# Exploring a minibinder's interface with a TfoX/Sxy family protein

The surface this binder covers, on a TfoX/Sxy family protein from Chloroflexota, is built mostly from strands and loops. It offers a hydrophobic patch of phenylalanine, methionine and proline side chains, along with several charged residues.

Target sequence: MGKKGARKSSVAAVAAAEMLEALRPVGTISSRSMFGGFGLFDSGTMFAIVDSSGRLFFRVDSNTTERYENAGSKKHKPMPYFEVPVDVLDDDSQLIEWASEAAQVAHAAKTGE

Starting binder, 71 residues with three helices: NREERAKQALIRFLERVAKDKSASPKTRRAAEILKEFVRNKKRNKIEEFSKEEAKAFERLVNLYPDQMSQQ

Folding the sequences together gives this model.
Amino acid sequence: MGKKGARKSSVAAVAAAEMLEALRPVGTISSRSMFGGFGLFDSGTMFAIVDSSGRLFFRVDSNTTERYENAGSKKHKPMPYFEVPVDVLDDDSQLIEWASEAAQVAHAAKTGE
Amino acid sequence: NREERAKQALIRFLERVAKDKSASPKTRRAAEILKEFVRNKKRNKIEEFSKEEAKAFERLVNLYPDQMSQQ
Repeated sequence: MGKKGARKSSVAAVAAAEMLEALRPVGTISSRSMFGGFGLFDSGTMFAIVDSSGRLFFRVDSNTTERYENAGSKKHKPMPYFEVPVDVLDDDSQLIEWASEAAQVAHAAKTGE
Repeated sequence: NREERAKQALIRFLERVAKDKSASPKTRRAAEILKEFVRNKKRNKIEEFSKEEAKAFERLVNLYPDQMSQQ
């Protein structure tokens, strides 16, 4: 009976839940589903996207893009977001550092509108 | 179904923002742009945004994160 069956989590939902746990030191982190994926927010400002395939992208600006490009990350066109490199995903301290940078970029962009 | 109901709820919300005189002109325009995107049954993912749609989306999601959710 469908009413008692457990719902399967999507790849994006699993990835978003894992990131909420991993990124707790960054700030007040929350997620919201939208358009087949998830946005990740710090204090109400979106700084990351989990797409429908579960790939994680962080917000960048002209000062922060180079480290992503040097790692060979793909841009989430047309959004100013780049895919987080695998070696960053696999290292908690780097992940937190790169996420904190993305959150700072996102907050600065919101203020400057 | 649930996806269609969520889509219609989002459209109704965007219509309210587009007509909300207390919102800035940029915010009202962003709501019109994203509403047209949501109505397009062939395009339904962030990856498919134009530059204009992406700017509208980011503005609205940061102003109205709960209402923009498609829970």

The binder starts with several hydrophobic side chains gathered around target Phe35 and its third helix lying across target Met34, Met46 and Met79. All structures and outcomes here are computational estimates, and none has been measured. Substitutions are always in the binder, and target residues are labelled as such.

## Round 1: Lys45→Val/Ala54→Lys

Loop residue Lys45 grazes target Phe35 and Ser52, while Ala54, in helix 3, rests against target Pro78 and Met79. The pair is expected to hurt, so the starting design stays. The variant cannot be placed reliably on the target. Lysine may be too large for position 54, though either substitution could be responsible.

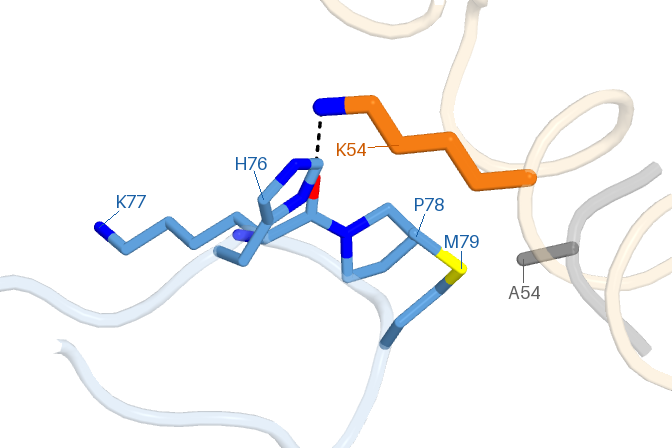
Ala54→Lys near target Pro78 and Met79, with the old side chain gray, the new one orange and target residues blue. Only one of the repeated predictions is pictured each time, with dashes for its possible hydrogen bonds; the text counts only contacts that most of the models share.

## Round 2: Ser50→Val/Ala54→Ile

Loop residue Ser50 brushes target Pro78, which Ala54 also meets. This variant comes out far behind in the prediction and is dropped. Its placement is also uncertain, so crowding by the branched isoleucine is only a possibility.

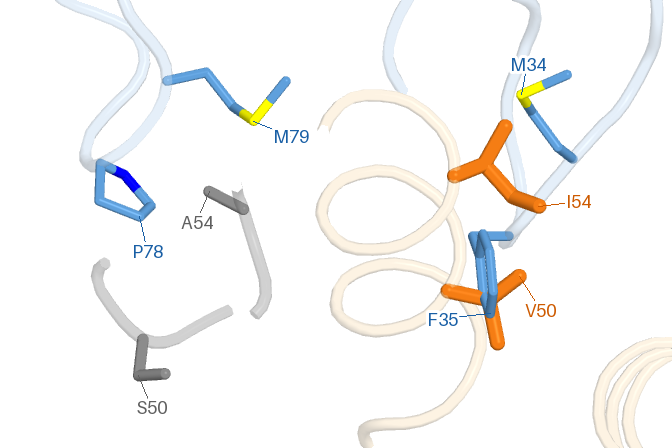
Ser50→Val/Ala54→Ile laid onto the earlier pose, near target Met34, Phe35, Pro78 and Met79.

## Round 3: Glu47→Val/Asn62→Phe

Loop residue Glu47 sits near the similarly charged target Asp51, and Asn62, in helix 3, hydrogen-bonds to the backbone of target Met46. The result is inferior by the score and is discarded. Phe62 reaches target Lys110 and Val47 skims target His76 and Lys77, while binder Glu58 loses its hydrogen bond to target Tyr81. Lost hydrogen bonds may outweigh any relief from charge repulsion.

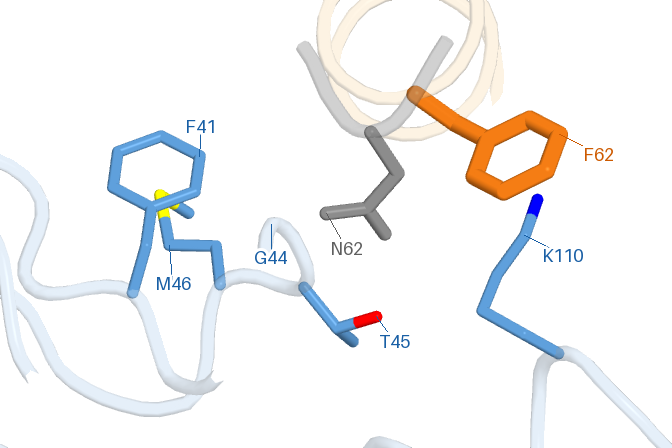
Asn62→Phe among target Phe41, Thr45, Met46 and Lys110.

## Round 4: Ile46→Met

Loop residue Ile46 lies against target Phe35 and His76. Methionine is expected to help, and this becomes the best design so far. Binder Met46 contacts target Phe35 and Ile49 and forms a backbone-to-backbone hydrogen bond with the former, while binder Phe49 gains target Met79. An unbranched, flexible side chain probably lets the loop settle where the backbones can pair.

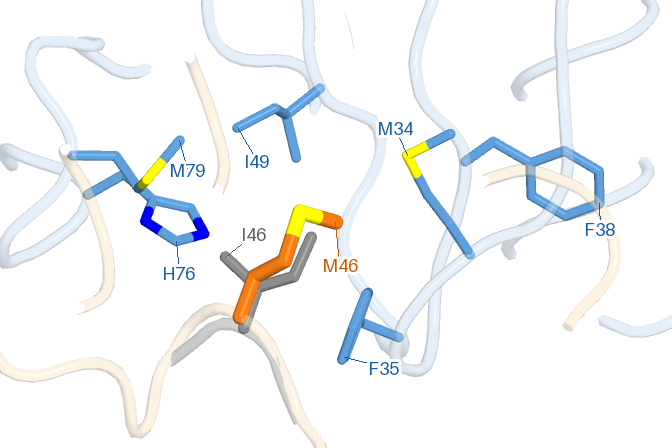
Ile46→Met among target Phe35, Ile49, His76 and Met79.

## Round 5: Phe57→Tyr/Arg59→Met

In helix 3, Phe57 nestles among target Met34, Phe35, Met46 and Met79, and binder Arg59 just reaches target Glu113. The prediction puts this pair far behind, and it is dropped. Tyr57 loses target Met46, and Met59 has no lasting partner. A hydroxyl may be unwelcome among these hydrophobic residues, but the missing positive charge could also matter.

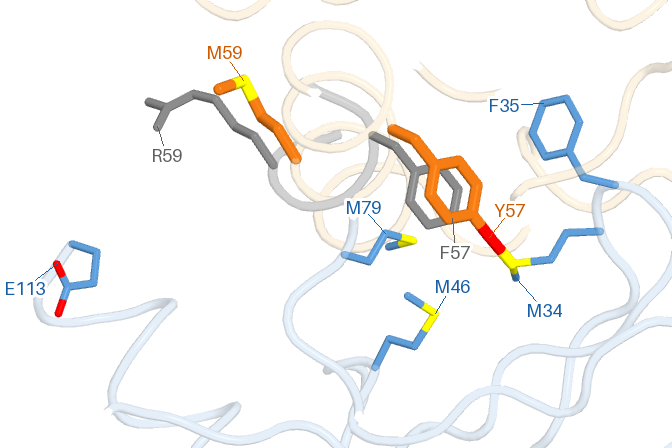
Phe57→Tyr/Arg59→Met with target Met34, Phe35, Met46, Met79 and Glu113.

## Round 6: Lys51→Tyr

Lys51, in helix 3, makes glancing contact with target Pro78. The score is essentially unchanged, and lysine stays. Tyrosine makes the same marginal contact, suggesting that this position contributes little, although binder Phe49 loses target Met79.

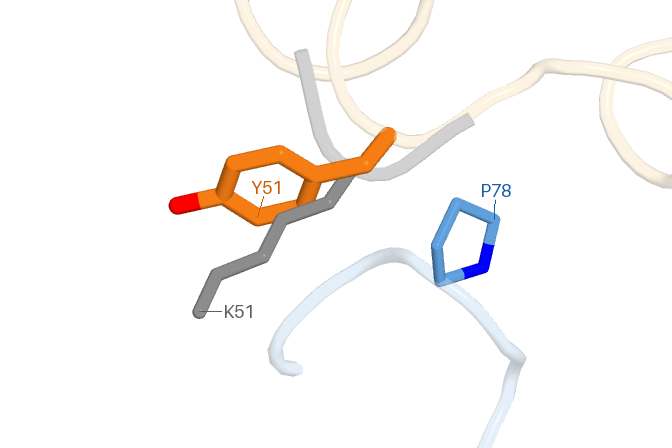
Lys51→Tyr beside target Pro78.

## Round 7: Leu10→Thr/Glu47→Asp

Leu10, in helix 1, helps enclose target Phe35, and Glu47 neighbours target Asp51. Together the substitutions are expected to hurt and are not kept. Thr10 has no stable contact, and Asp47 only grazes target His76. The smaller, polar threonine plausibly leaves the target's ring less covered.

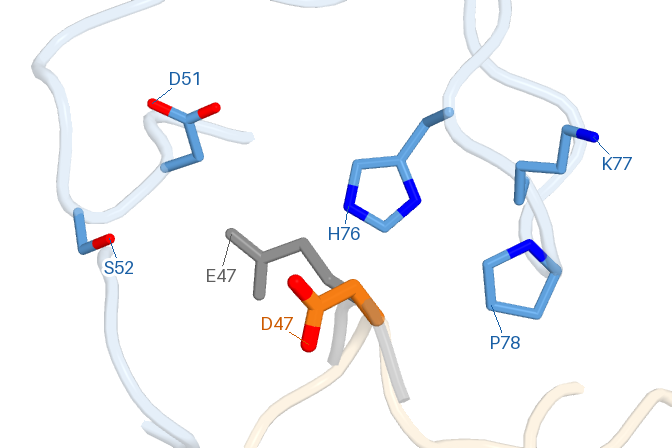
Glu47→Asp near target Asp51, Ser52 and His76.

## Round 8: Glu47→Pro/Arg59→Lys

Glu47 is close to target Asp51, and binder Arg59 brushes target Glu113. The variant comes out behind in the prediction and is set aside. Lys59 keeps that light contact, but Pro47 has no consistent partner. Binder Leu34 and Phe37 lose target Phe35, and the backbone hydrogen bond from binder Met46 disappears, suggesting that rigid proline distorts the loop.

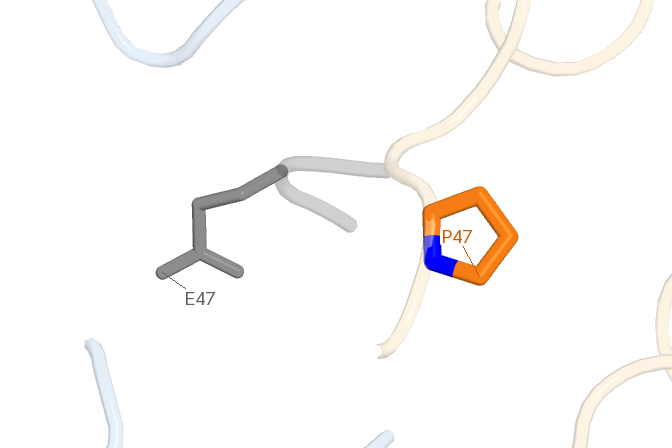
Glu47→Pro with the old binder laid onto the new pose and no target residue near enough to draw.

## Round 9: Glu47→Gln/Pro65→Gly

Glu47 lies by target Asp51, and Pro65, just after helix 3, leans on target Phe41. By the score this pair is inferior, and neither is kept. Gln47 hydrogen-bonds to target Asp51 and has a backbone hydrogen bond with target Lys77, but Gly65 hardly meets target Phe41, and binder Val61 loses target Met34. Lost hydrophobic contact may cost more than the new bonds return.

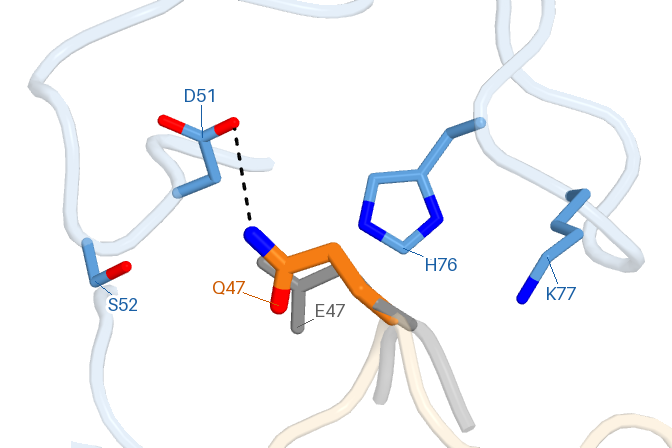
Glu47→Gln with target Asp51, Ser52, His76 and Lys77.

## Round 10: Phe49→Leu/Glu58→Ala

Loop residue Phe49 spans target Phe35, Pro78 and Met79. Glu58, in helix 3, forms a salt bridge with target Arg59 and a hydrogen bond with target Tyr81. Replacing both is expected to hurt badly, so both remain. No dependable complex emerges, but alanine cannot make either polar interaction and leucine offers less surface, so both may contribute.

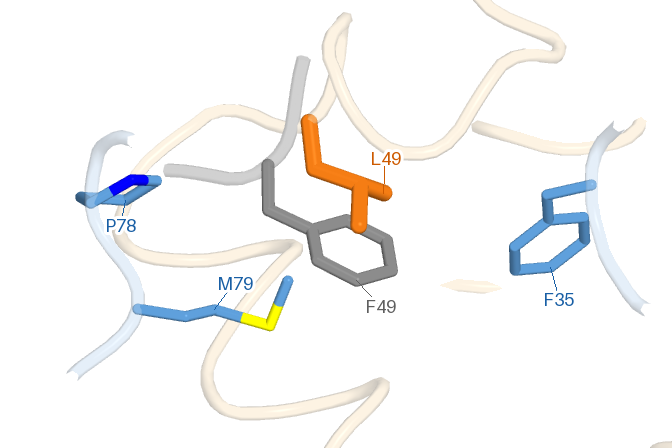
Phe49→Leu near target Phe35, Pro78 and Met79.

## Round 11: Glu58→Asp/Asn62→Leu

Glu58 engages target Arg59 and Tyr81, while Asn62 meets target Thr45 and the backbone of target Met46. This pair comes out ahead in the prediction and joins the best design so far. Asp58 keeps the salt bridge without the bond to target Tyr81, and Leu62 lies against a target helix at Ala109 and Lys110. That new nonpolar contact is a plausible reason, though the two effects cannot be separated.

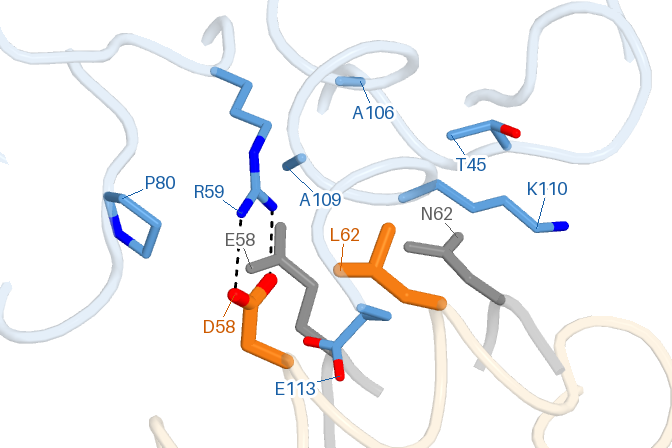
Glu58→Asp/Asn62→Leu with target Thr45, Arg59, Ala109 and Lys110.

## Round 12: Glu47→Asp/Asp58→Glu

Glu47 now rests against target Asp51 and hydrogen-bonds to target Ser52, while Asp58 pairs with target Arg59. The swap is far inferior by the score and is discarded. Glu58 retains the salt bridge, but Asp47 loses the hydrogen bonds and binder Leu62 loses target Ala109. Aspartate may be too short at position 47.

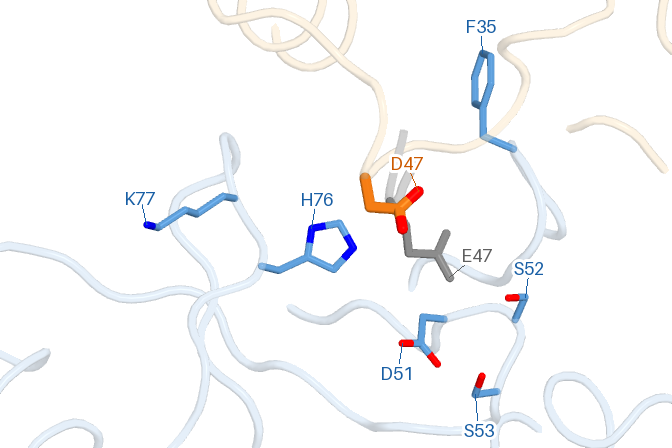
Glu47→Asp near target Asp51, Ser52, His76 and Lys77.

## Round 13: Leu34→Tyr/Val38→Met

Both residues sit in helix 2 and press against target Phe35. Enlarging them is expected to hurt, and the originals stay. Tyr34 holds its contact while Met38 only skims the ring, so the larger side chains may fit around it less closely.

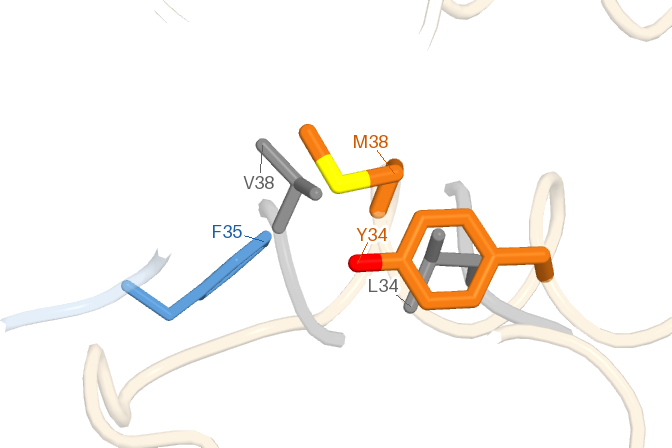
Leu34→Tyr/Val38→Met beside target Phe35.

## Round 14: Ala54→Val/Leu63→Gln

Ala54 sits against target Pro78 and Met79, whereas Leu63, further along helix 3, has no regular target partner. The variant falls far behind in the prediction and is dropped. The contacts are unchanged and do not explain this, although crowding at position 54 would fit the earlier rounds.

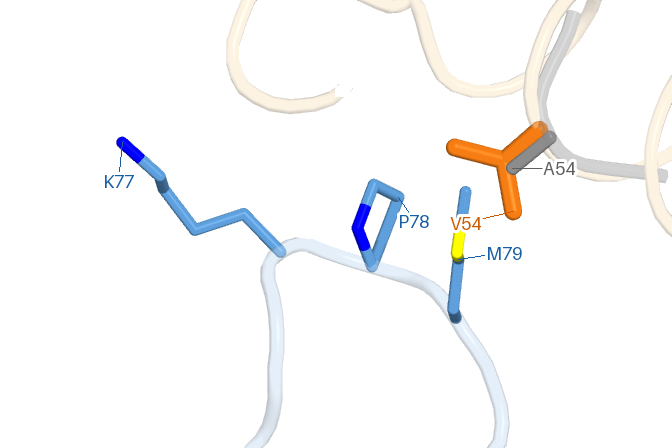
Ala54→Val beside target Lys77, Pro78 and Met79.

## Round 15: Leu34→Met/Glu47→Leu

Leu34 borders target Phe35, and Glu47 hydrogen-bonds to target Ser52. The pair is inferior by the score and is not carried forward. Binder Met34 keeps its contact, but Leu47 merely brushes target His76 and Lys77, and binder Lys45 loses target Ser52. Removing the polar anchor probably loosens the loop.

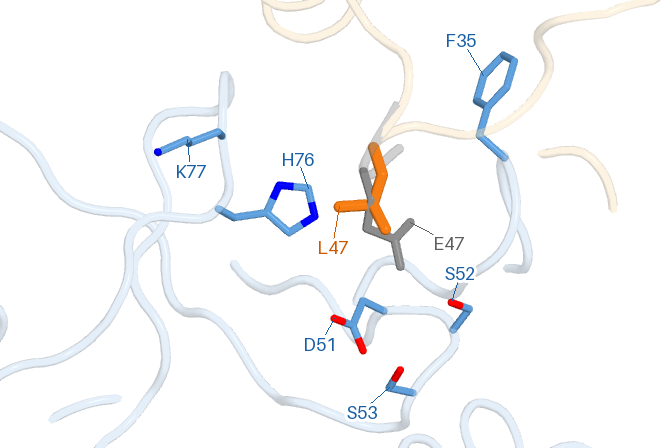
Glu47→Leu near target Asp51, Ser52, His76 and Lys77.

## Round 16: Asn44→Ser/Ala54→Gly

Loop residue Asn44 grazes target Phe35 and Gly36, and Ala54 abuts target Pro78 and Met79. These substitutions are expected to help, and both enter the best design so far. Ser44 keeps the same faint contacts, while Gly54 touches its partners only lightly. Removing a methyl group may ease crowding, but serine's share is unknown.

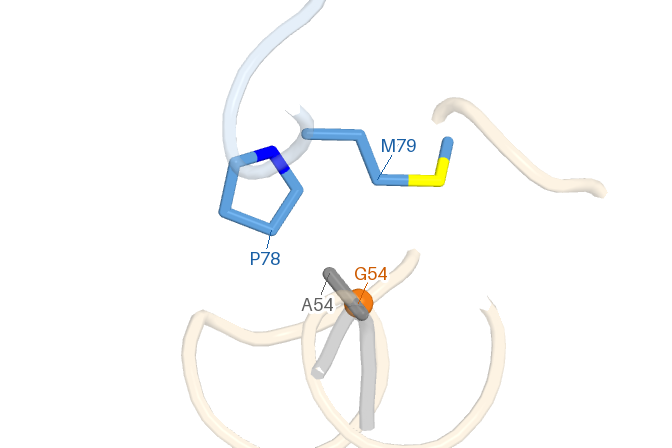
Ala54→Gly beside target Pro78 and Met79.

## Round 17: Phe49→Met/Gln71→Leu

Phe49 contacts target Phe35, Pro78 and Met79, while the C-terminal Gln71 has no lasting partner. The prediction is about level, so the best design so far stands. Met49 loses target Met79, binder Asp58 picks it up, and Leu71 skims target Ser33 and Phe35. Gains and losses may cancel.

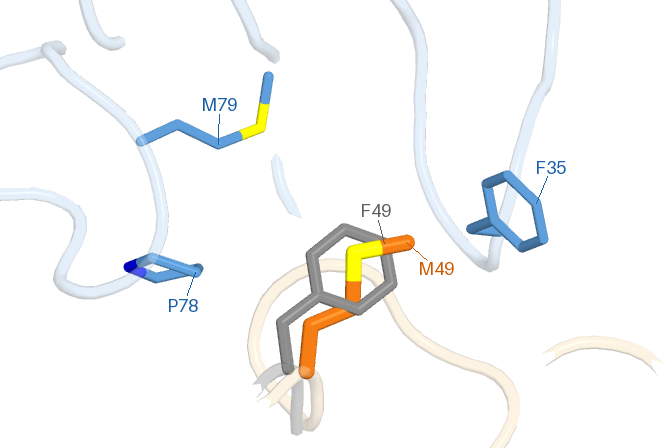
Phe49→Met among target Phe35, Pro78 and Met79.

## Round 18: Lys55→Arg/Gln71→Leu

Neither Lys55, in helix 3, nor Gln71 consistently touches the target. The variant comes out far behind in the prediction and is discarded. It has no trustworthy placement, so contacts offer no explanation.

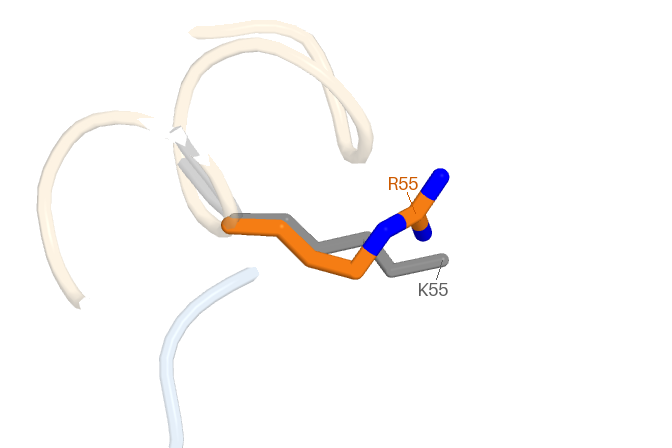
Lys55→Arg laid onto the earlier pose, with no target residue near enough to draw.

## Round 19: Gln71→Leu

Gln71, which lacks a stable target contact, now changes alone. Leucine is expected to hurt greatly, and glutamine stays. The complex is again uncertain. This substitution could account for round 18, but why it is tolerated alongside Phe49→Met is unexplained.

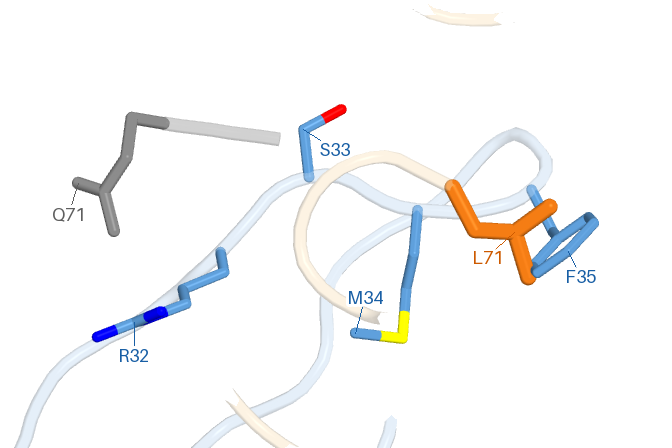
Gln71→Leu laid onto the earlier pose, near target Arg32, Ser33, Met34 and Phe35.

## The resulting design

The overall best comes from round 16 and carries Asn44→Ser/Ile46→Met/Ala54→Gly/Glu58→Asp/Asn62→Leu. It is far superior to the start by the score, and its interface is predicted with confidence.

Final sequence: NREERAKQALIRFLERVAKDKSASPKTRRAAEILKEFVRNKKRSKMEEFSKEEGKAFDRLVLLYPDQMSQQ

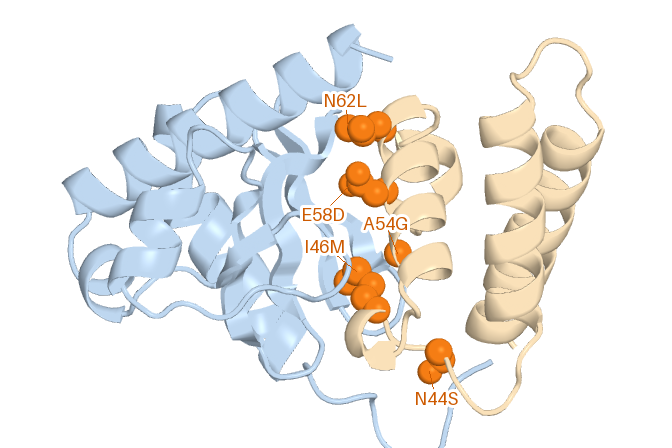
The final complex, with the target pale blue, the binder pale orange and side chains that differ from the start as orange spheres.

## What this target wants from a binder

The predictions favor a close hydrophobic enclosure for target Phe35, built from binder Leu10, Leu34, Phe37, Val38, Met46, Phe49 and Phe57. Flexible methionine at position 46, with its backbone hydrogen bond, is the one gain traced to a single substitution.

Along helix 3, they favor glycine at 54 facing target Pro78 and Met79, phenylalanine at 57 among the target's methionines, aspartate at 58 opposite target Arg59, and leucine at 62 against target Ala109 and Lys110. In the preceding loop, glutamate at 47 reaches target Ser52 despite the nearby negative charge, and every variant replacing it falls behind. These preferences rest on paired substitutions and are less certain.

The predictions argue against added bulk at 54, polar groups or larger helix 2 side chains around target Phe35, and removing the salt bridge to target Arg59. They also disfavor leucine at 71 on its own, showing that even a position without a lasting contact can matter.